# Editing a nanobody against a DUF2171 domain from Alphaproteobacteria

The target is a DUF2171 domain-containing protein from Alphaproteobacteria, and the sequence shown may be only one domain of it. The binder is a nanobody, a single antibody domain that makes contact mainly through three loops, CDR1, CDR2 and CDR3. All structures and outcomes described here were computed, and none was measured in a laboratory.

Target sequence: MFNDTKFRAAALIRPGMEVITSDGKRAGYVVSVNTGEIITRSPERHIALEWVRRVEDDVYLGLRAQQLMWE

Starting nanobody: QVQLVESGGGLVQAGGSLRLSCAASGYISGILAMGWFRQAPGKEREGVAAMIFNNNSTLYADSVKGRFTISRDKGKNTVYLQMDSLKPEDTATYYCAAVVPRGRNSGDIHWGQGTQVTVSS

Predicted structure:
């Protein structure tokens, strides 16, 4: 299920944006957004849009770096 | 200003189909995404389907996947929701939504007035 935060975020994410965890760690750069996920490079990750907290110049996640690695 | 006008709602038997339309008008250049949300009495509004215009990506709620299809007219800011295999639990007010830029990396959601979909058993 998605909400208006996810809808707004998905509309604003662009290739080249950096993905930043809630503790300020870098989680890669956006390559594309496909069905419900952000695909990154350096490193390659598949990050569910549900984790996105806000989008500004970069994509900010609501998870800490270790939570991404744990998943 | 952006105006969103929904149409196509109505009463339908379970197993039936409806097609909703949403036309965007006014200052429509730069709309980033359009989609559909729904709200049933006593429930929170939930996303149903959306299309992201910069890459044609689609989003669907799990509960409608395989039954509902979002589409758009090429070159226009009109989106459609084809709803097949309708169930009583799909009964809700359906709202069109659009993300409109507010700056380089921000946007506001604009909402339509809603159209009622009622699925009888």
């Amino acid at each position: 299920m998605f909400n208006d935060t996810k809808f707004r975020a998905a509309a604003l994410i662009r290739p080249g944006m950096e993905v930043i965890t809630s503790d300020g760690k870098r989680a890669g750069y956006v390559v594309s957004v496909n069905t419900g996920e952000i695909i990154t490079r350096s490193p390659e990750r598949h990050i569910a849009l549900e984790w996105v907290r806000r989008v500004e110049d970069d994509v900010y996640l609501g998870l800490r770096a270790q939570q991404l690695m744990w998943e | 200003q952006v105006q969103l006008v929904e149409s196509g709602g109505g009463l339908v038997q379970a197993g039936g189909s409806l097609r909703l339309s949403c036309a965007a008008s006014g200052y429509i250049s730069g709309i980033l995404a359009m989609g559909w949300f729904r709200q049933a009495p006593g429930k929170e509004r939930e996303g149903v389907a959306a299309m992201i215009f910069n890459n044609n990506s689609t989003l669907y709620a799990d509960s409608v996947k395989g039954r509902f299809t979002i589409s758009r007219d090429k070159g226009k800011n009109t989106v459609y929701l084809q709803m097949d295999s309708l169930k009583p639990e799909d009964t809700a007010t359906y709202y069109c939504a659009a993300v409109v830029p507010r700056g380089r990396n921000s946007g506001d959601i604009h909402w339509g007035q809603g159209t009622q979909v009622t699925v009888s058993s």

Residues are numbered sequentially along each chain, not by an antibody scheme. The target site combines a helical stretch (D4 to L12), the loop after it (I13, R14, P15), a strand (V30 to N34) and loop residues such as F2, T35, E56 and D57. It is largely nonpolar, with charges at D4, R8, R14, E56 and D57. In the starting model, CDR1 and CDR3 of the nanobody lay against F7 and A11, CDR2 reached the strand, and framework residues F37, R45 and G47 met the target's first residues. Each variant below was compared with the template, the best design so far.

1. The first edit was A to P at position 98, in CDR3. A98 sat near the target's F7 but made little contact with it. With the starting design as the baseline, the edit was predicted to lower affinity for the target by a wide margin, so the template stayed as it was. The model gave no reliable placement for the variant, so there were no new contacts to interpret. Proline restricts the backbone, which may have disturbed the loop.

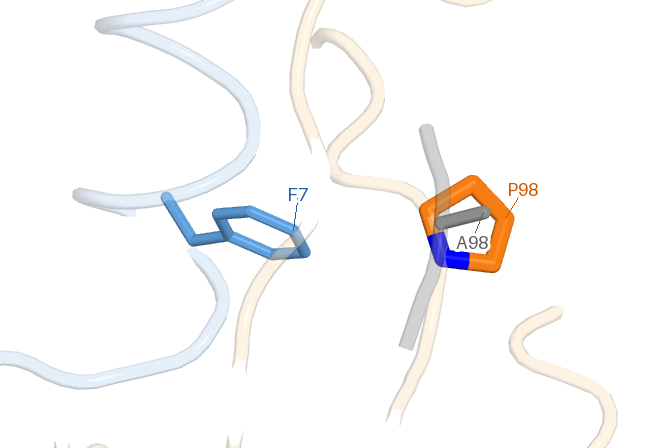
The A98P variant laid onto the earlier design's pose, with the old side chain in gray, the new one in orange and the target's F7 in blue. The close-ups each come from a single predicted structure, whose polar contacts are dashed; some don't hold up in repeat predictions, and the text doesn't count them.

2. Two CDR2 edits came together: I to L at position 52 and T to P at position 58. I52 packed on the target's A10 and A11, while T58 only came near T35. Modelled in complex with the target, the variant was seemingly a stronger binder, and it became the template. L52 now packed on A10 and V33, P58 stayed just as loosely placed near T35, and the binder's V99 gained contact with R8. The changed shape at position 52 may have suited this nonpolar patch, but the two edits were not separated.

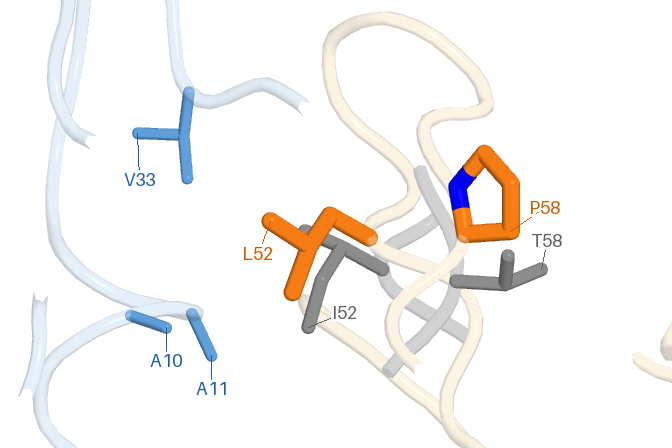
The I52L and T58P edits beside the target's A10, A11 and V33.

3. Next came N to R at position 54, in CDR2. N54 lay near the target's I13, R14 and P15 without firm contact. With this edit made, recognition of the target was predicted to improve, and the variant became the template. The R54 side chain hydrogen-bonded to the backbone of I13 and packed on R14 and P15. A longer side chain probably reached a surface that asparagine could not, despite the like charge of R14.

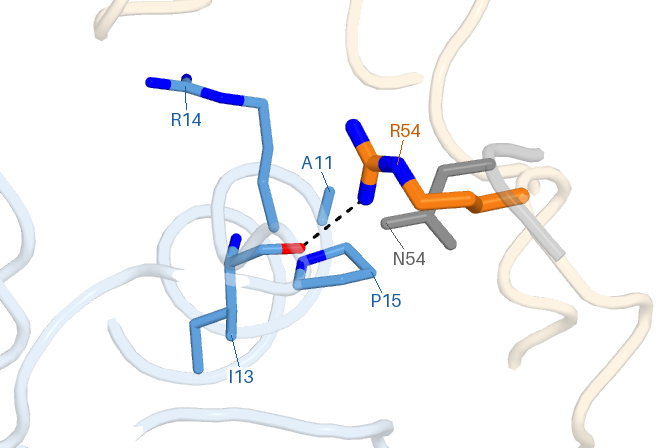
The N54R edit beside the target's A11, I13, R14 and P15.

4. This variant carried M to F at position 34, in CDR1, and S to A at position 57, in CDR2. M34 lay near the target's F7 with little contact, while the S57 side chain hydrogen-bonded to the backbone of V33 and T35. Set against the template, the variant was predicted to be inferior in binding, and it was not kept. F34 touched F7 no more than methionine had. A57 packed on N34 but could not hydrogen-bond through its side chain, a likely part of the loss. The binder's L59 also lost its packing on L49.

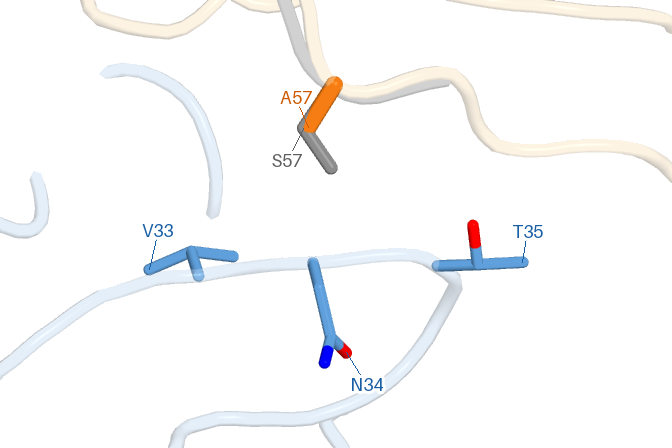
The S57A edit beside the target's V33, N34 and T35.

5. Two neighboring CDR2 edits followed: P to L at position 58 and L to R at position 59. P58 sat loosely near the target's T35 and G36, and L59 packed on F2 and L49. Introduced into the binder, the pair gave a predicted affinity that was compromised, and the template was retained. Yet contacts had been gained: the backbone of L58 hydrogen-bonded to T35, and R59 formed a salt bridge with E50, hydrogen-bonded to the backbone of T35 and packed on F2, T35 and G36. Against that, S57 lost its bond to the backbone of V33, and the binder's R102 came close to the like-charged R8. The contacts alone do not settle why the result was worse.

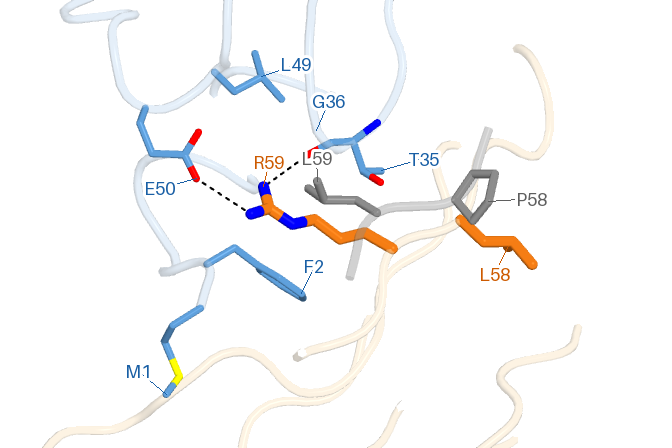
The P58L and L59R edits beside the target's M1, F2, T35, G36, L49 and E50.

6. The next variant combined N to F at position 55, in CDR2, with G to A at position 107, in CDR3. The N55 side chain hydrogen-bonded to N34 and to the backbone of V33, while G107 only came near R8 and L12. With the template as the baseline, the pair was predicted to raise affinity for the target, and the variant became the template. F55 packed across I13, R14, P15, S32 and V33, and A107 packed on R8. R54 also gained a hydrogen bond to the backbone of A11. The broad aromatic ring probably covered more of this mostly nonpolar surface, though the share owed to A107 is unknown.

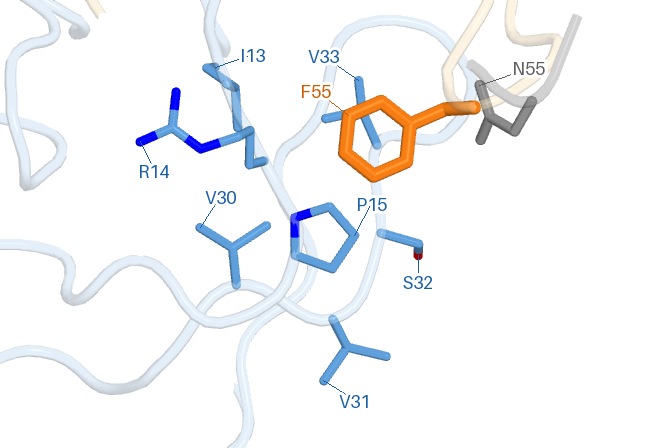
The N55F edit beside the target's I13, R14, P15, V30, V31, S32 and V33.

7. Here G became L at position 35, in CDR1, and L became T at position 59, in CDR2. G35 lay near the target's F7 with little contact, and L59 packed on L49. Modelled in complex with the target, the variant was seemingly a much weaker binder, and the template stayed. L35 did pack on F7, but F37 and A97 of the binder both lost their contact with that residue, and L52 moved from A10 to F7 and A11. T59 packed on F2 and G36 instead of L49. The bulk of leucine at position 35 may have pushed neighboring residues aside.

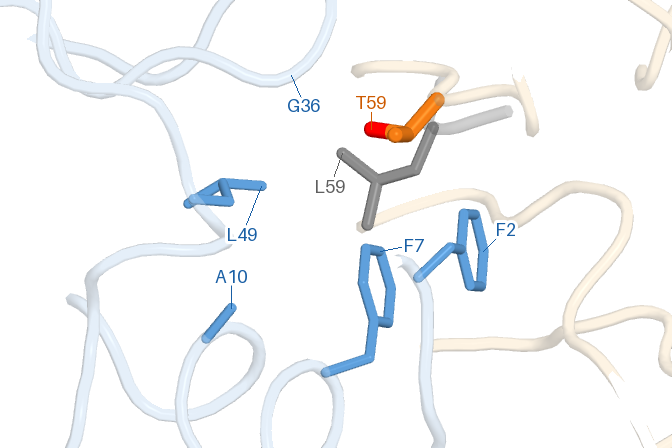
The L59T edit beside the target's F2, F7, A10, G36 and L49.

8. Two edits that shortened nonpolar side chains came next: L to T at position 52, in CDR2, and I to V at position 109, in CDR3. L52 packed on the target's A10 and V33, and I109 on D4, F7 and R8. With these edits made, recognition of the target was predicted to deteriorate, so they were not carried forward. T52 kept only A10 and V109 only F7, although L59 gained F2. Lost nonpolar contact is the likely reason, with the two positions not told apart.

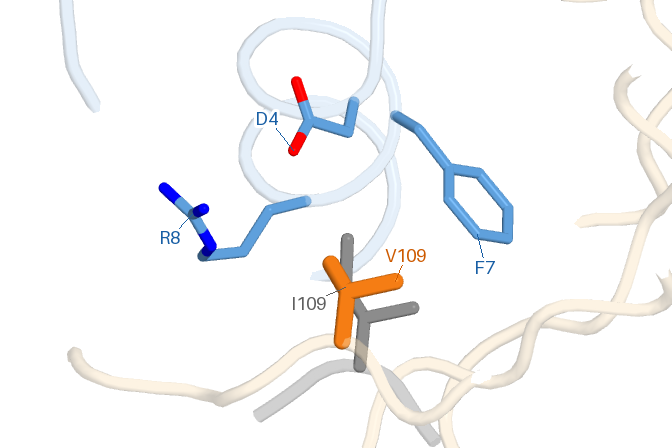
The I109V edit beside the target's D4, F7 and R8.

9. In CDR2, F went back to N at position 55, and P became T at position 58. F55 covered the target's I13, R14, P15, S32 and V33, while P58 sat loosely near T35 and G36. Set against the template, the variant was predicted to be inferior in binding, and the template was unchanged. N55 recovered its hydrogen bonds to N34 and the backbone of V33, and T58 sat much as proline had. R54 lost its bond to the backbone of A11. The polar bonds apparently did not repay the lost aromatic packing.

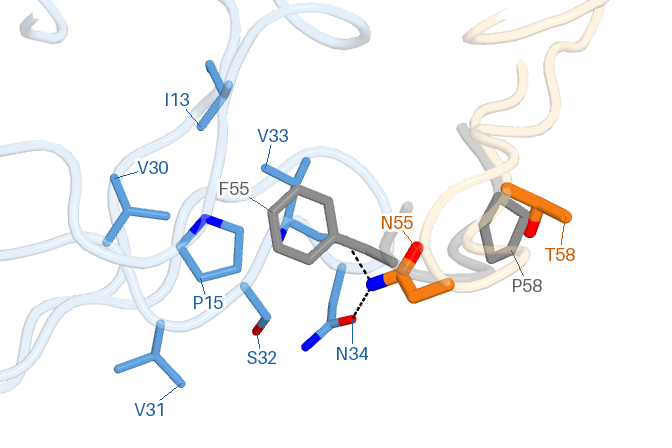
The F55N and P58T edits beside the target's I13, P15, V30, V31, S32, V33 and N34.

10. This time F became D at position 55, in CDR2, and A went back to G at position 107, in CDR3. F55 made the same broad contact as before, and A107 packed on R8. Introduced into the binder, the pair gave a predicted affinity that was severely compromised, and the variant was dropped. D55 held no steady contact with the target, while the backbone of G107 hydrogen-bonded to R8. R54 lost its packing on R14 and its bond to the backbone of A11. A short, charged side chain is a poor replacement for an aromatic ring on a mostly nonpolar surface, which probably contributed.

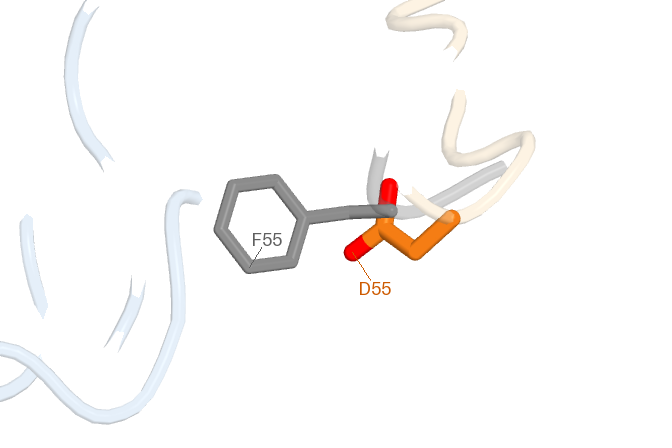
The F55D edit, with the old binder laid onto the new pose and no target residue close enough to be drawn.

11. A single edit, L to H at position 52 in CDR2, was tried next. L52 packed on the target's A10 and V33. With the template as the baseline, the edit was predicted to lower affinity for the target, and it was not adopted. The H52 side chain hydrogen-bonded to the backbone of A10 and packed on A11, but contact with V33 was gone. R54 lost its bonds to the backbone of A11 and I13. A more polar side chain probably fitted this nonpolar patch less well.

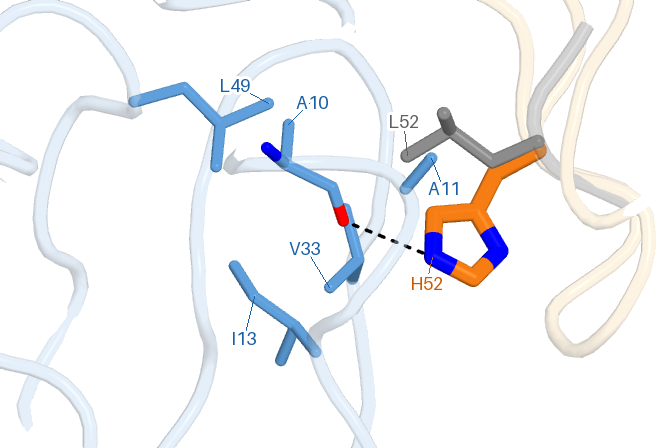
The L52H edit beside the target's A10, A11, I13, V33 and L49.

12. Two CDR2 positions returned to their original residues or chemistry: L to I at position 52 and P to T at position 58. L52 packed on the target's A10 and V33, and P58 lay loosely near T35 and G36. Modelled in complex with the target, the variant was seemingly a weaker binder, so the template held. I52 packed on A10 and A11 rather than V33, T58 remained loosely placed, and S57 lost its bond to the backbone of T35. The altered side-chain shape at position 52 may matter, but the effect cannot be assigned to either edit.

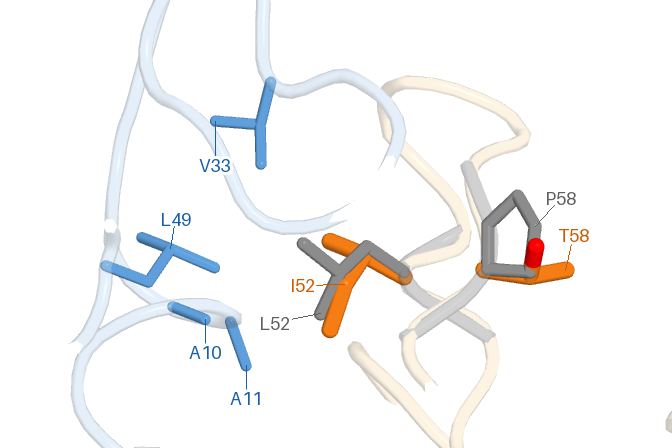
The L52I and P58T edits beside the target's A10, A11, V33 and L49.

13. Two acids entered CDR2 side by side: R to D at position 54 and F to E at position 55. The R54 side chain hydrogen-bonded to the backbone of A11 and I13 and packed on R14 and P15, next to the broad contact made by F55. With these edits made, recognition of the target was predicted to deteriorate greatly, and the template was kept. D54 held no steady contact. E55 packed only on S32 and hydrogen-bonded to the backbone of V33. The loss of two large contact surfaces at once probably outweighed any attraction to R14.

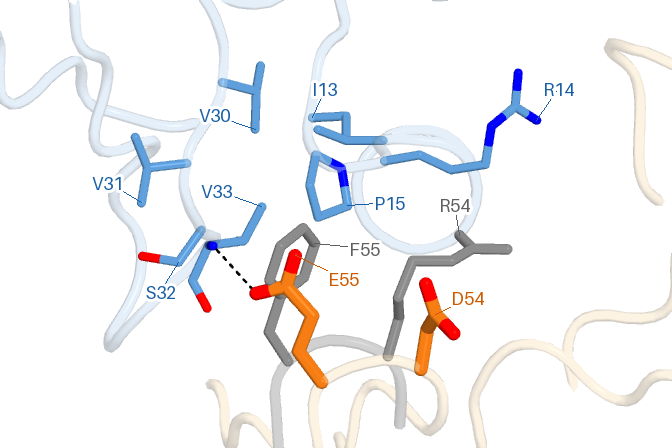
The R54D and F55E edits beside the target's I13, R14, P15, V30, V31, S32 and V33.

14. This variant paired R to M at position 54, in CDR2, with V to I at position 99, in CDR3. R54 made the bonds and packing just described, and V99 packed on the target's F7, R8 and A11. Set against the template, the variant was predicted to be about indistinguishable in binding, so the template was not replaced. M54 kept only its packing on P15, while I99 touched the same three residues as valine. The contacts do not fully explain this near-tie. Methionine is also long, which may have preserved some of the benefit, or I99 may have compensated.

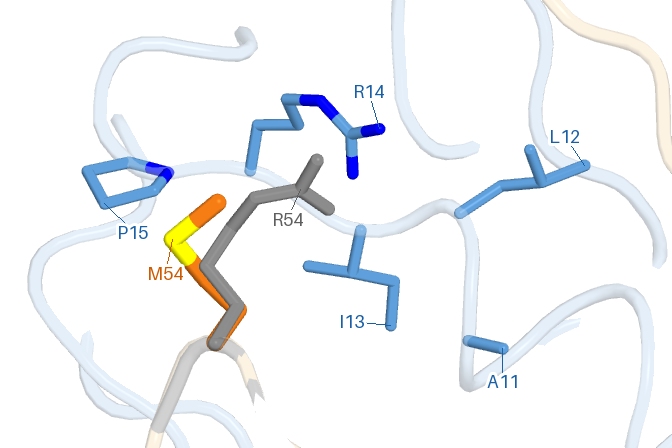
The R54M edit beside the target's A11, L12, I13, R14 and P15.

15. Here P became N at position 58, in CDR2, and N became H at position 105, in CDR3. P58 sat loosely near the target's T35 and G36, while N105 hydrogen-bonded to R14 and D57 and packed on E56. Introduced into the binder, the pair gave a predicted affinity that was compromised, and neither edit was retained. H105 packed on E56 and D57 without those hydrogen bonds, and N58 stayed loosely placed near T35. R54 lost its bond to the backbone of I13 and its packing on P15. The lost polar bonds at position 105 are a plausible cause, though not an isolated one.

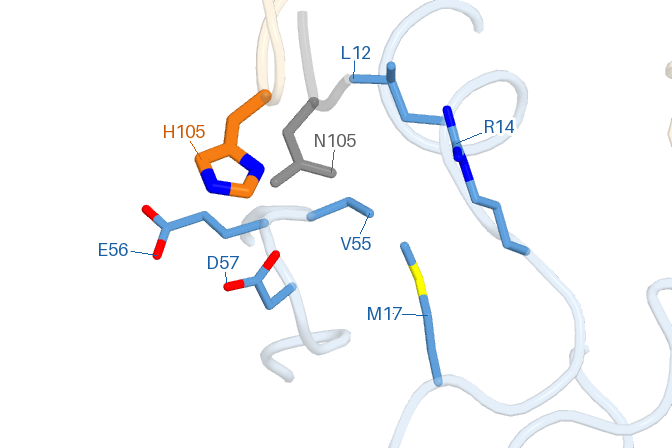
The N105H edit beside the target's L12, R14, M17, V55, E56 and D57.

16. Position 35, in CDR1, changed again, this time alone, from G to D. G35 lay near the target's F7 and made little contact. With the template as the baseline, the edit was predicted to lower affinity for the target by a wide margin, and it was rejected. The nanobody was modelled in a different pose, in which D35 hydrogen-bonded to the target's Y29 and formed a salt bridge with R41. A charged side chain was probably poorly tolerated near F7 in the original arrangement.

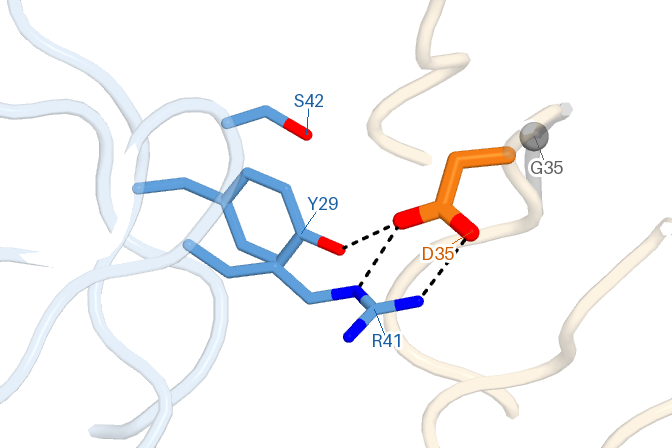
The G35D edit beside the target's Y29, R41 and S42, with the old binder laid onto the new pose.

17. The last variant joined A to L at position 33, in CDR1, with R to V at position 104, in CDR3. A33 packed on the target's F7. R104 formed a salt bridge with D57 and hydrogen-bonded to R14 through its backbone, although its like charge lay close to R14. Modelled in complex with the target, the variant was seemingly a weaker binder, and the template stood. L33 gained A11, and V104 kept the backbone bond but lost the salt bridge. F37 and A50 of the binder both lost contact with F2. The missing salt bridge may have contributed, but the edits were not separated.

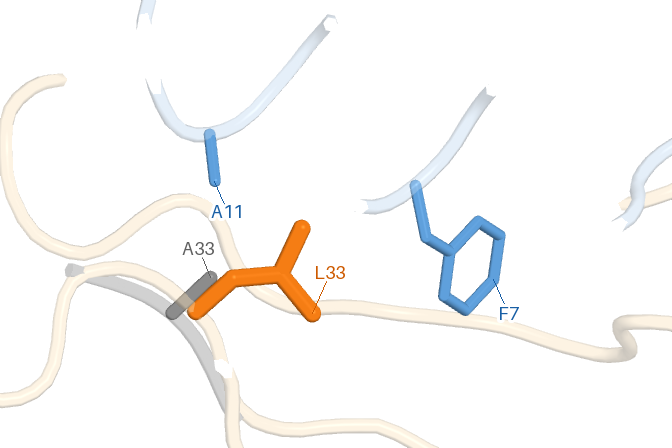
The A33L edit beside the target's F7 and A11.

The best design overall was therefore the variant from paragraph 6, which differs from the start by I52L, N54R, N55F, T58P and G107A. It was predicted to bind far more strongly than the starting nanobody, and its interface was modelled with confidence.

Final nanobody: QVQLVESGGGLVQAGGSLRLSCAASGYISGILAMGWFRQAPGKEREGVAAMLFRFNSPLYADSVKGRFTISRDKGKNTVYLQMDSLKPEDTATYYCAAVVPRGRNSADIHWGQGTQVTVSS

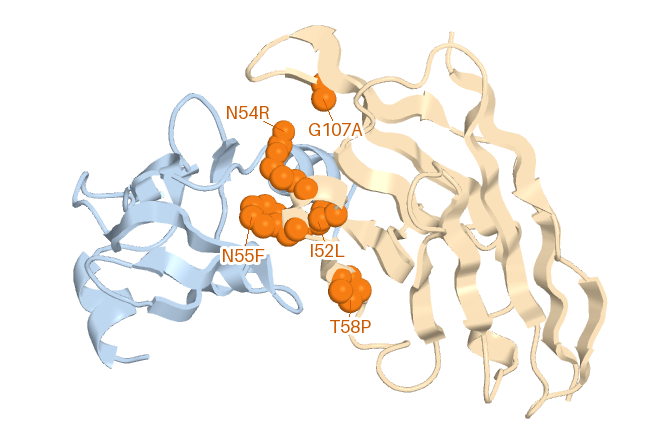
The whole final complex, with the target in pale blue, the binder in pale orange and the side chains that differ from the start as orange spheres.

What this target wants from a binder, as far as the predictions show, is a broad nonpolar surface edged with a few well-placed polar contacts. CDR2 carries much of it. Position 55 favors a large aromatic side chain over I13, P15 and V33: N, D and E all accompanied weaker predictions, though always with a second edit. Position 52 favors leucine against A10 and V33. Histidine alone was predicted to be worse there, as were threonine and isoleucine in pairs. Position 54 favors a long side chain. Arginine alone improved on asparagine, but the near-tie with methionine suggests that its charge is not essential.

Around this core, the predictions favor keeping S57 for its bonds to the strand's backbone, L59 for nonpolar contact, I109 against F7, N105 beside R14 and D57, and R104 opposite D57. Evidence for each comes only from paired edits. Proline at position 58 and alanine at position 107 belong to the best design, but their own contributions remain unknown.

The predictions also advise against some changes. Position 35 is best left as glycine, since aspartate alone, and leucine alongside another edit, brought large predicted losses. Proline at position 98 did the same. Acids at positions 54 and 55 look unfavorable even with R14 nearby. More broadly, a new hydrogen bond or salt bridge was not a reliable sign of improvement here, especially when nonpolar packing was lost to gain it.